The starting design is an antibody Fv that lies across a largely helical target, a DUF6771 family protein from Sphingomonadales.

Target: MQTHPDKGAMNNDFQATITATIARAPEWIRQELLSKEKATRARAEEALAAMIAVALQQTDGDMLGR

Starting design: VH: EVQLVQSGRGLVRPGGSLRLSCAASGFTFSDYDMSWVRQGPGMGLEWVSTIWGDLGLRYYVDSVKGRFTISRDNSKDTLFLHMTSLRAEDTAVYYCAKLLEEGNSDQIFASWGQGTLVTVSS VL: DIVMTQSPSTLSASVGDRVTITCRASQSINKWLAWYQQKPGKAPKLLMYKASTLHTGVPSRFSGSGSGTEFTLTISSLQTDDFATYYCQKAFVFSITFGPGTKVEIK

Co-folded model of the target and the binder:
Amino acid sequence: MQTHPDKGAMNNDFQATITATIARAPEWIRQELLSKEKATRARAEEALAAMIAVALQQTDGDMLGR
Amino acid sequence: EVQLVQSGRGLVRPGGSLRLSCAASGFTFSDYDMSWVRQGPGMGLEWVSTIWGDLGLRYYVDSVKGRFTISRDNSKDTLFLHMTSLRAEDTAVYYCAKLLEEGNSDQIFASWGQGTLVTVSS
Amino acid sequence: DIVMTQSPSTLSASVGDRVTITCRASQSINKWLAWYQQKPGKAPKLLMYKASTLHTGVPSRFSGSGSGTEFTLTISSLQTDDFATYYCQKAFVFSITFGPGTKVEIK
């Protein structure tokens, strides 16, 4: 059972996971996020969001203790 | 020199299970993402699964989701593919592959194991 | 889904010939394409990535070009070591797809 004083640690866990995922984004995503063409940019945004969603679904806390 | 040495061939019946292994050397294993790619008899190449180096995040082609599990043991420099509920269409040579770049997930397969033949038949 | 195609499916050539293999994507993949060589009974070998960047140790007779939907692999002067099947690959993290392959045979 979690207490309310631990909410700050929970936010840090989520942020650390998201940061680690973004740090590993493939080059095609990194470059296409800067595209002026909306369709090209959108697919990179969607792919990055999907990577983050997978990371959050698969995370069990040991990612932060590594 | 990068080396990926895979486990020997497997023969299983439909519905069966099998675990493939791939022993790595010549690079810092935990820095690199690893993948399985398969090739059916007389067929082209099909990506199966990728696992990230230090985070262990896992991705699968739709046809194997819920049946195959990719894993790694970074302390033993070994990649695994646990296959369950095997079907005839899973018959293929399975290659392990090291991705090209450390620290990002560009899906470019720089080094390949020798392949493991998996045959699923009655 | 982005479908990858290759042409021709089989190509007969002689040592010394210039060989060109084409890969097409059904939608733009920008430059995010790799090429692999595979000999019978062997694992694939990475030739190049980002359409035209040669992988370490690949002979300079291999070159790549293209962007968007059409890409080519060129072998400027075919050697005996180059008789193989060649695959292109779209390298998107959730949508990794290989082309069906082009077999280069001795004439």

Numbering runs sequentially along each chain. Binder residues are marked VH or VL, and unmarked ones belong to the target. All structures and binding effects here are estimated from models, and none has been tested experimentally.

VH Asp33 and VH Asp54 form salt bridges with Arg24, while VL Lys50 pairs with Glu27. VL Trp32 and CDR-L3 gather around Trp28, and CDR-H2 and CDR-L3 cover the helix bearing Met51, Val54 and Ala55. Each mutant is compared with the parent, the best design up to that point.

## VL 92

Can VL F92M be regarded as beneficial for engaging the target? Yes, it is predicted to be beneficial, and this mutant becomes the parent.

In CDR-L3, methionine rests against Trp28 and Arg43 just as phenylalanine does, while neighboring VL Val93 loses Met51. The contacts do not explain the gain, though a flexible side chain may fit more comfortably than a rigid ring.

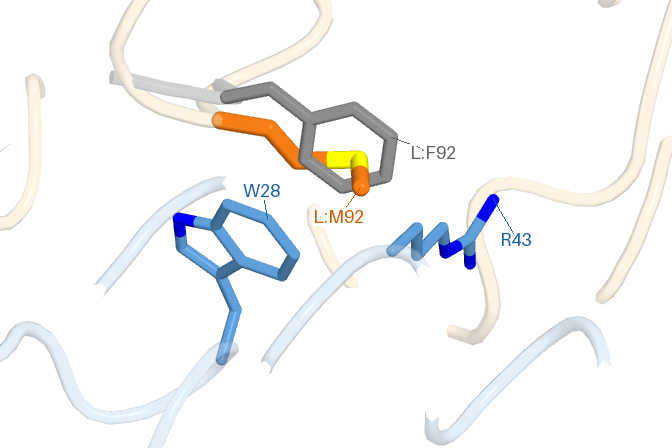
VL F92M beside Trp28 and Arg43, with old side chains gray, new ones orange and target residues blue. Each close-up shows one of several predicted models, with close polar atoms joined by dashes; the description keeps to bonds found in a majority of the models.

## VH 52 and VL 30, 32, 91

True or false: with VH W52Y and VL N30S, W32Y and A91I, the binder no longer binds as well as the parent. True, it is predicted to bind less well.

In CDR-L1, VL Trp32 spans Glu27, Trp28 and Gln31 and hydrogen-bonds to Glu32, whereas tyrosine keeps only Trp28. VH Tyr52 likewise keeps only Arg24, and the other two replacements shed faint contacts. Smaller rings may cover too little, but no replacement is isolated.

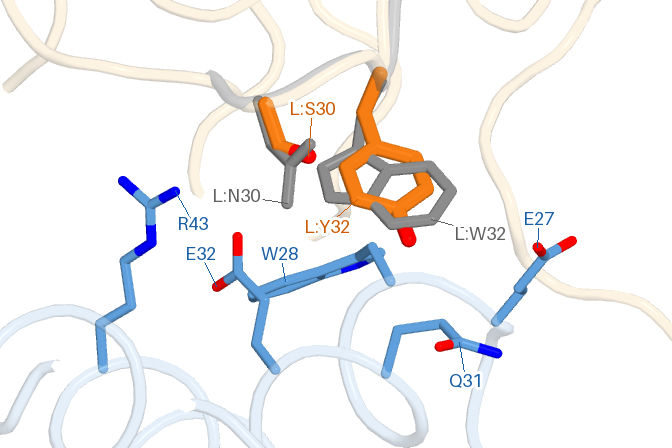
VL W32Y and N30S with Glu27, Trp28, Gln31, Glu32 and Arg43.

## VH 102, 107 and VL 93, 94

Hypothetically, would VH E102P and Q107A with VL V93L and F94L make binding worse or better? Better, by prediction, and all four are carried forward.

VL 93 shifts from Trp28 to Pro26, VL Leu94 keeps Ala47 and Met51 but leaves Ala50, and VH Tyr59 gains Met51. Neither CDR-H3 position makes a steady contact before or after. Hydrophobic repacking or a proline-stiffened loop could each contribute.

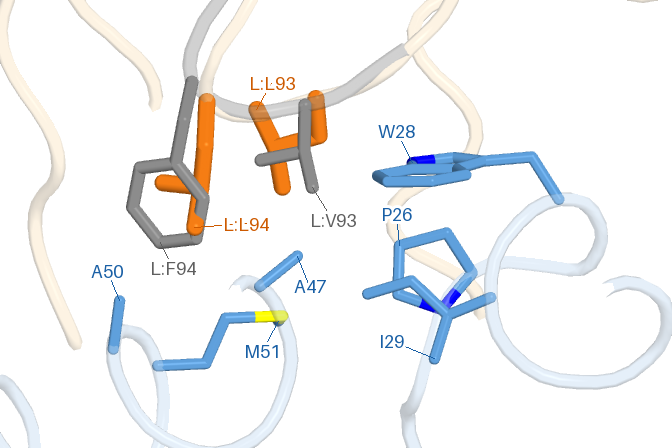
VL F94L and V93L with Pro26, Trp28, Ile29, Ala47, Ala50 and Met51.

## VH 33, 54, 105 and VL 93

How do VH D33Q, D54Q and S105R with VL L93I affect recognition? Predicted recognition suffers greatly.

The mutant cannot be placed reliably on the target, so its contacts are unknown. The glutamines remove both charges paired with Arg24, and the arginine adds a positive charge nearby. That plausibly spoils the site, although the isoleucine's part cannot be separated.

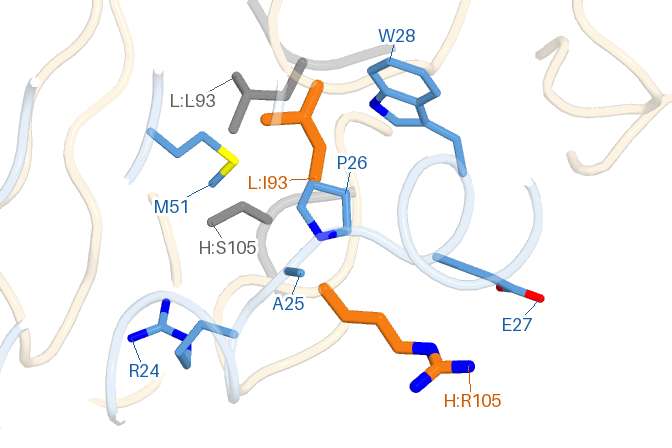
VL L93I and VH S105R laid onto the parent's pose, near Arg24, Pro26, Glu27 and Trp28.

## VH 59, 106 and VL 50, 92

Does the mutant with VH Y59M and D106S and VL K50T and M92L lose or gain affinity? It loses a great deal of predicted affinity.

Glu27 loses both its salt bridge to VL Lys50 in CDR-L2 and its backbone hydrogen bond to VH Asp106 in CDR-H3. VH 59 also gives up Met51, and VL 92 gives up Arg43. New CDR-H2 contacts with Arg24 and Val54 apparently cannot compensate.

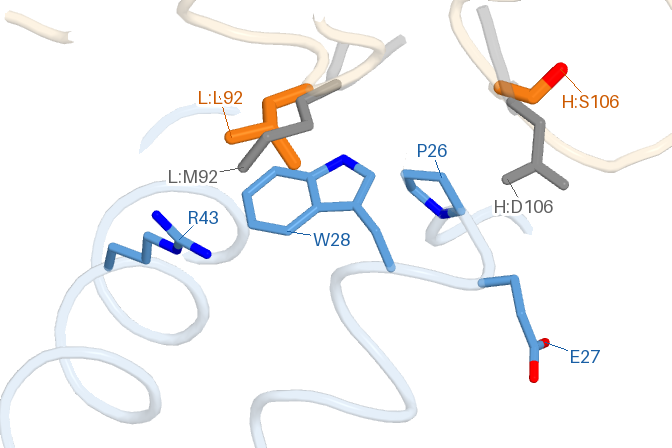
VH D106S and VL M92L with Pro26, Glu27, Trp28 and Arg43.

## VH 53

True or false: VH G53H would favor binding. False; predicted binding is about the same, so the parent stays.

Histidine, like glycine, only grazes Arg24 from CDR-H2. VH Asp54 nestles against Arg24, while VL Leu93 leaves Pro26. There seems to be room for a ring here, but little for it to grip.

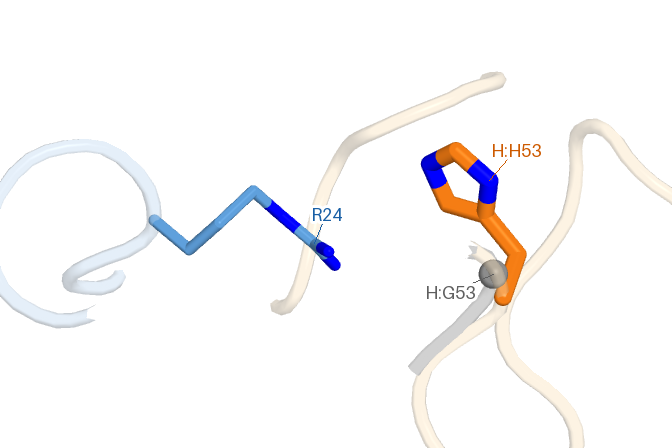
VH G53H beside Arg24.

## VH 54

Can VH D54E be considered beneficial? No, it is predicted to be inconsequential and is not kept.

The longer glutamate retains the charge but loses the salt bridge with Arg24, and the backbone hydrogen bond from VH Gly103 to that arginine also goes. Both bonds appear dispensable, perhaps because VH Asp33 remains.

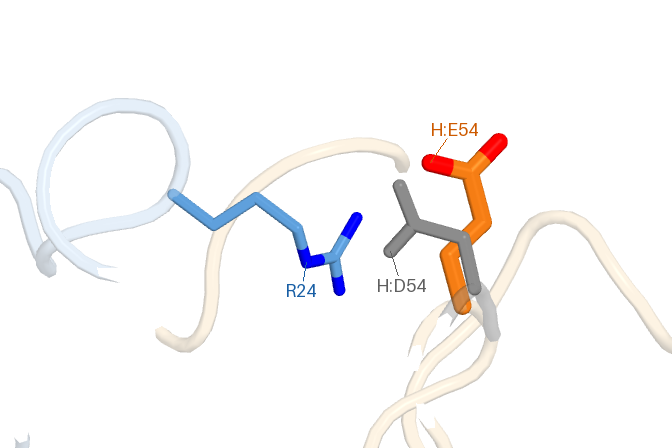
VH D54E beside Arg24.

## VH 106 and VL 30

True or false: with VH D106W and VL N30Y, the binder falls short of the parent. True, it is predicted to bind far less well.

VH Asp106 hydrogen-bonds to the backbone of Glu27 despite their like charges. Tryptophan removes that repulsion but makes no steady contact, and VL Tyr30 merely brushes Gln31 and Glu32. The lost bond may matter more than the charge relief.

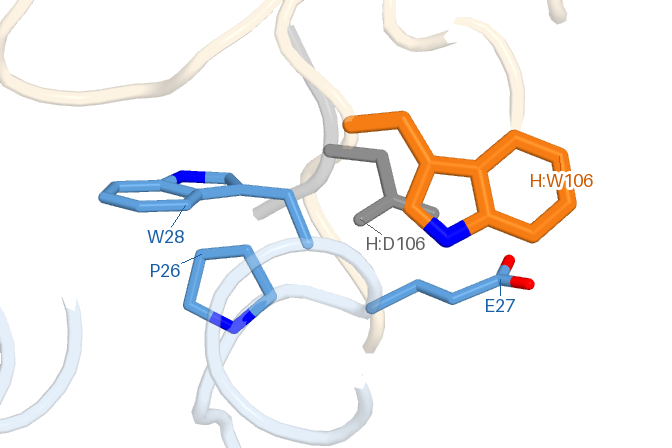
VH D106W with Pro26, Glu27 and Trp28.

## VH 33, 54, 55, 57

Would VH D33I, D54G, L55D and L57V make binding worse or better? Worse, according to the model.

Both salt bridges to Arg24 disappear, and VH 55 loses its hydrophobic contact with Ala20, while valine still reaches Ala55. New hydrogen bonds to the backbones of Met51 and Trp28 seem too little to offset leaving Arg24 unpaired.

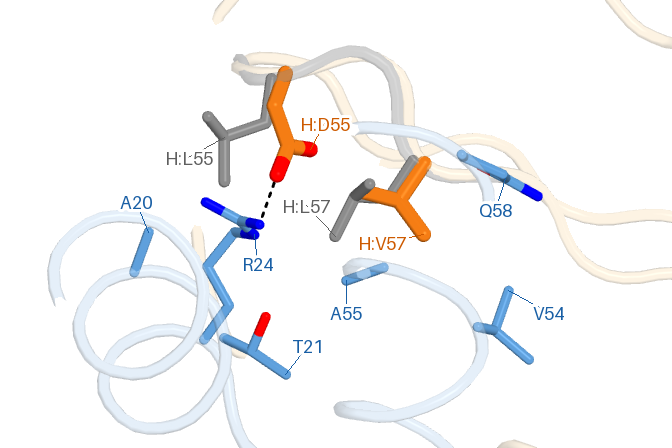
VH L57V and L55D with Ala20, Thr21, Arg24, Val54, Ala55 and Gln58.

## VH 100 and VL 30, 92, 93

What happens to recognition with VH L100N and VL N30S, M92H and L93V? It is predicted to suffer severely.

VL His92 keeps Trp28 but loses Arg43, VL Val93 only skims Pro26, and VL Ser30 drifts out of contact. CDR-L3 thus appears looser. VH 100 has no steady target contact in either form, so any effect there is probably indirect.

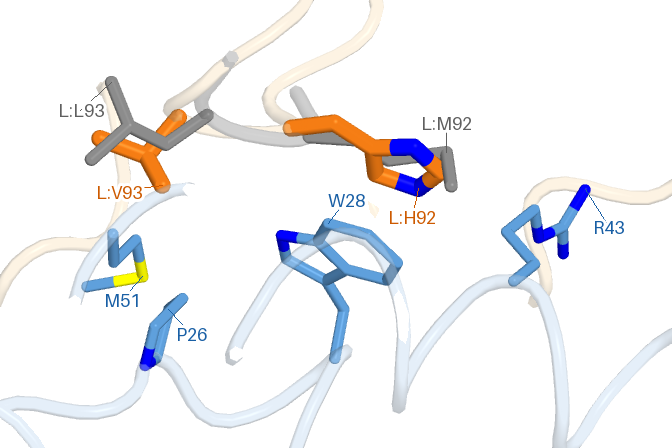
VL M92H and L93V with Pro26, Trp28, Arg43 and Met51.

## VH 58, 106

With VH R58T and D106Y, is affinity lost or gained? The model predicts a loss.

In CDR-H2, threonine keeps the backbone hydrogen bond to Gln58 and adds another in place of arginine's packing. Tyrosine leans on Glu27 without bonding to its backbone. This again suggests that a ring is a poor substitute for VH Asp106.

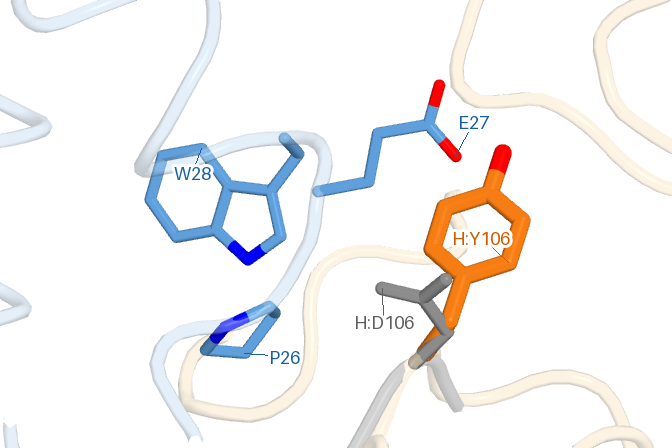
VH D106Y with Pro26, Glu27 and Trp28.

## VH 101, 103 and VL 30, 92

True or false: VH E101D and G103D with VL N30S and M92H would favor binding. False; they are predicted to disfavor it.

VL His92 now hydrogen-bonds to Glu32 and Arg43, but VL Trp32 loses its bond to Glu32. VH 103 loses its backbone bond to Arg24 as VH Ser105 gains one, and the other two replaced positions stay peripheral. These trades do not clearly explain the decline.

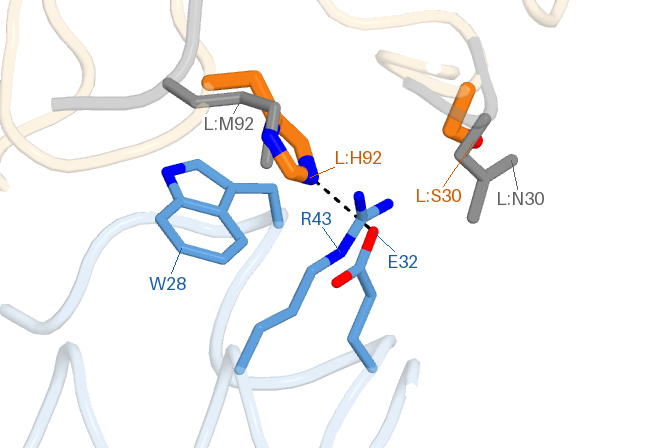
VL M92H and N30S with Trp28, Glu32 and Arg43.

## VH 57, 103 and VL 30, 94

Are VH L57N and G103R with VL N30Q and L94E beneficial? No, they are predicted to be detrimental.

VL Glu94 gives up leucine's hold on Ala47 and Met51, a nonpolar surface likely to suit a charge poorly. VH Arg103 loses the backbone bond to Arg24 and brings like charges together. VH Asn57 still meets Ala55, and VL Gln30 stays marginal.

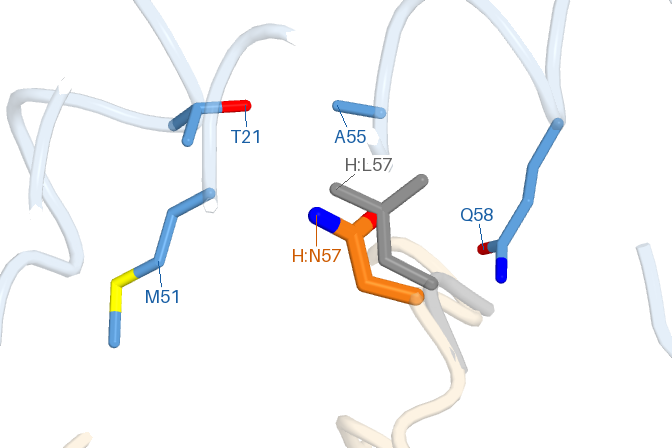
VH L57N with Thr21, Met51, Ala55 and Gln58.

## VH 52, 105

True or false: with VH W52L and S105P, the binder no longer matches the parent. False in the sense of a loss; it is predicted to bind better and becomes the parent.

Leucine keeps Arg24 but releases Thr21 and Met51. In CDR-H3, proline sits firmly against Arg24 and Pro26, which serine only brushes, and VL Leu93 trades Pro26 for a backbone hydrogen bond to Trp28. Proline may fill a gap and steady the loop, though the credit cannot be divided.

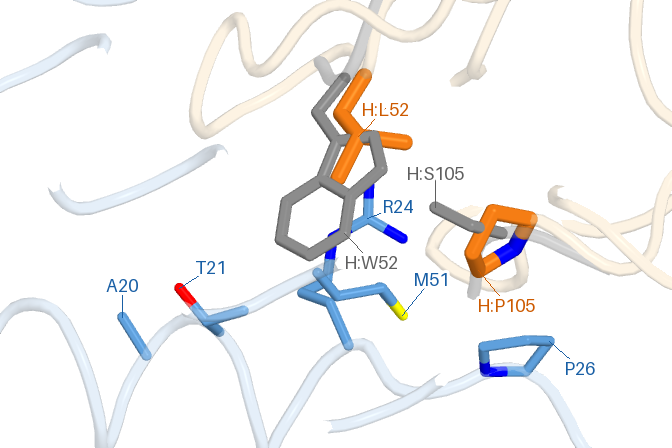
VH W52L and S105P with Ala20, Thr21, Arg24, Pro26 and Met51.

## VH 33

Would VH D33W make binding worse or better? Far worse, the model predicts.

This lone CDR-H1 replacement swaps a salt-bridge partner of Arg24 for a bulky neutral ring, and no reliable placement emerges. Lost charge, crowding or both could be responsible. The setbacks of the glutamine and isoleucine mutants are also consistent with a need for aspartate.

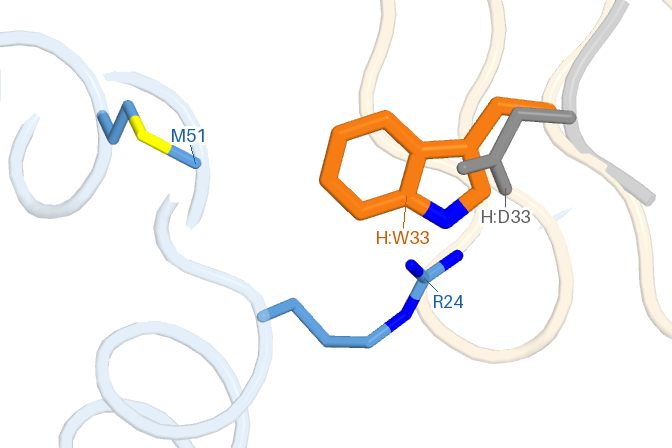
VH D33W laid onto the parent's pose, near Arg24 and Met51.

## VH 58 and VL 28

How do VH R58P and VL S28G affect recognition? Predicted recognition looks essentially the same, so the parent stays.

Proline gives up the hydrogen bond to Gln58 and a salt bridge with Asp62, suggesting that this edge contributes little. VL Gly28 keeps its bond to Arg43, which uses the binder's backbone and needs no side chain.

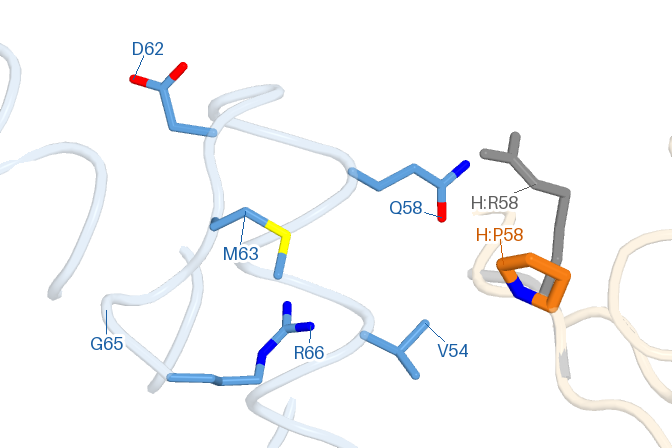
VH R58P with Val54, Gln58, Asp62, Met63, Gly65 and Arg66.

## What the predictions favor

The best design carries VH W52L, E102P, S105P and Q107A with VL F92M, V93L and F94L. It is predicted to bind far better than the start, through a confidently modeled interface.

Final design: VH: EVQLVQSGRGLVRPGGSLRLSCAASGFTFSDYDMSWVRQGPGMGLEWVSTILGDLGLRYYVDSVKGRFTISRDNSKDTLFLHMTSLRAEDTAVYYCAKLLEPGNPDAIFASWGQGTLVTVSS VL: DIVMTQSPSTLSASVGDRVTITCRASQSINKWLAWYQQKPGKAPKLLMYKASTLHTGVPSRFSGSGSGTEFTLTISSLQTDDFATYYCQKAMLLSITFGPGTKVEIK

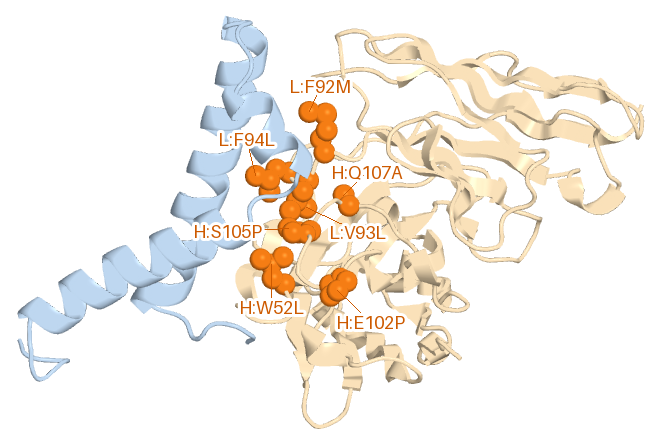
The final complex, with the target pale blue, the binder pale orange and side chains that differ from the start as orange spheres.

Around Arg24, the predictions favor aspartate at VH 33, a second acid at VH 54, and the pairing of VH Leu52 with VH Pro105. At Glu27 they favor keeping VH Asp106 and VL Lys50. From Trp28 to the Met51 helix, they favor a broad ring at VL 32, methionine at VL 92, leucines at VL 93 and 94, and VH Tyr59.

VH 53, VH 58 and VL 28 appear tolerant. The changes to avoid are removing the charge or adding bulk at VH 33, rings at VH 106, charges at VH 103, and polar side chains on the hydrophobic contacts of CDR-L3. Only the warning about VH 33 has support from a single replacement; the others are inferred from combined ones.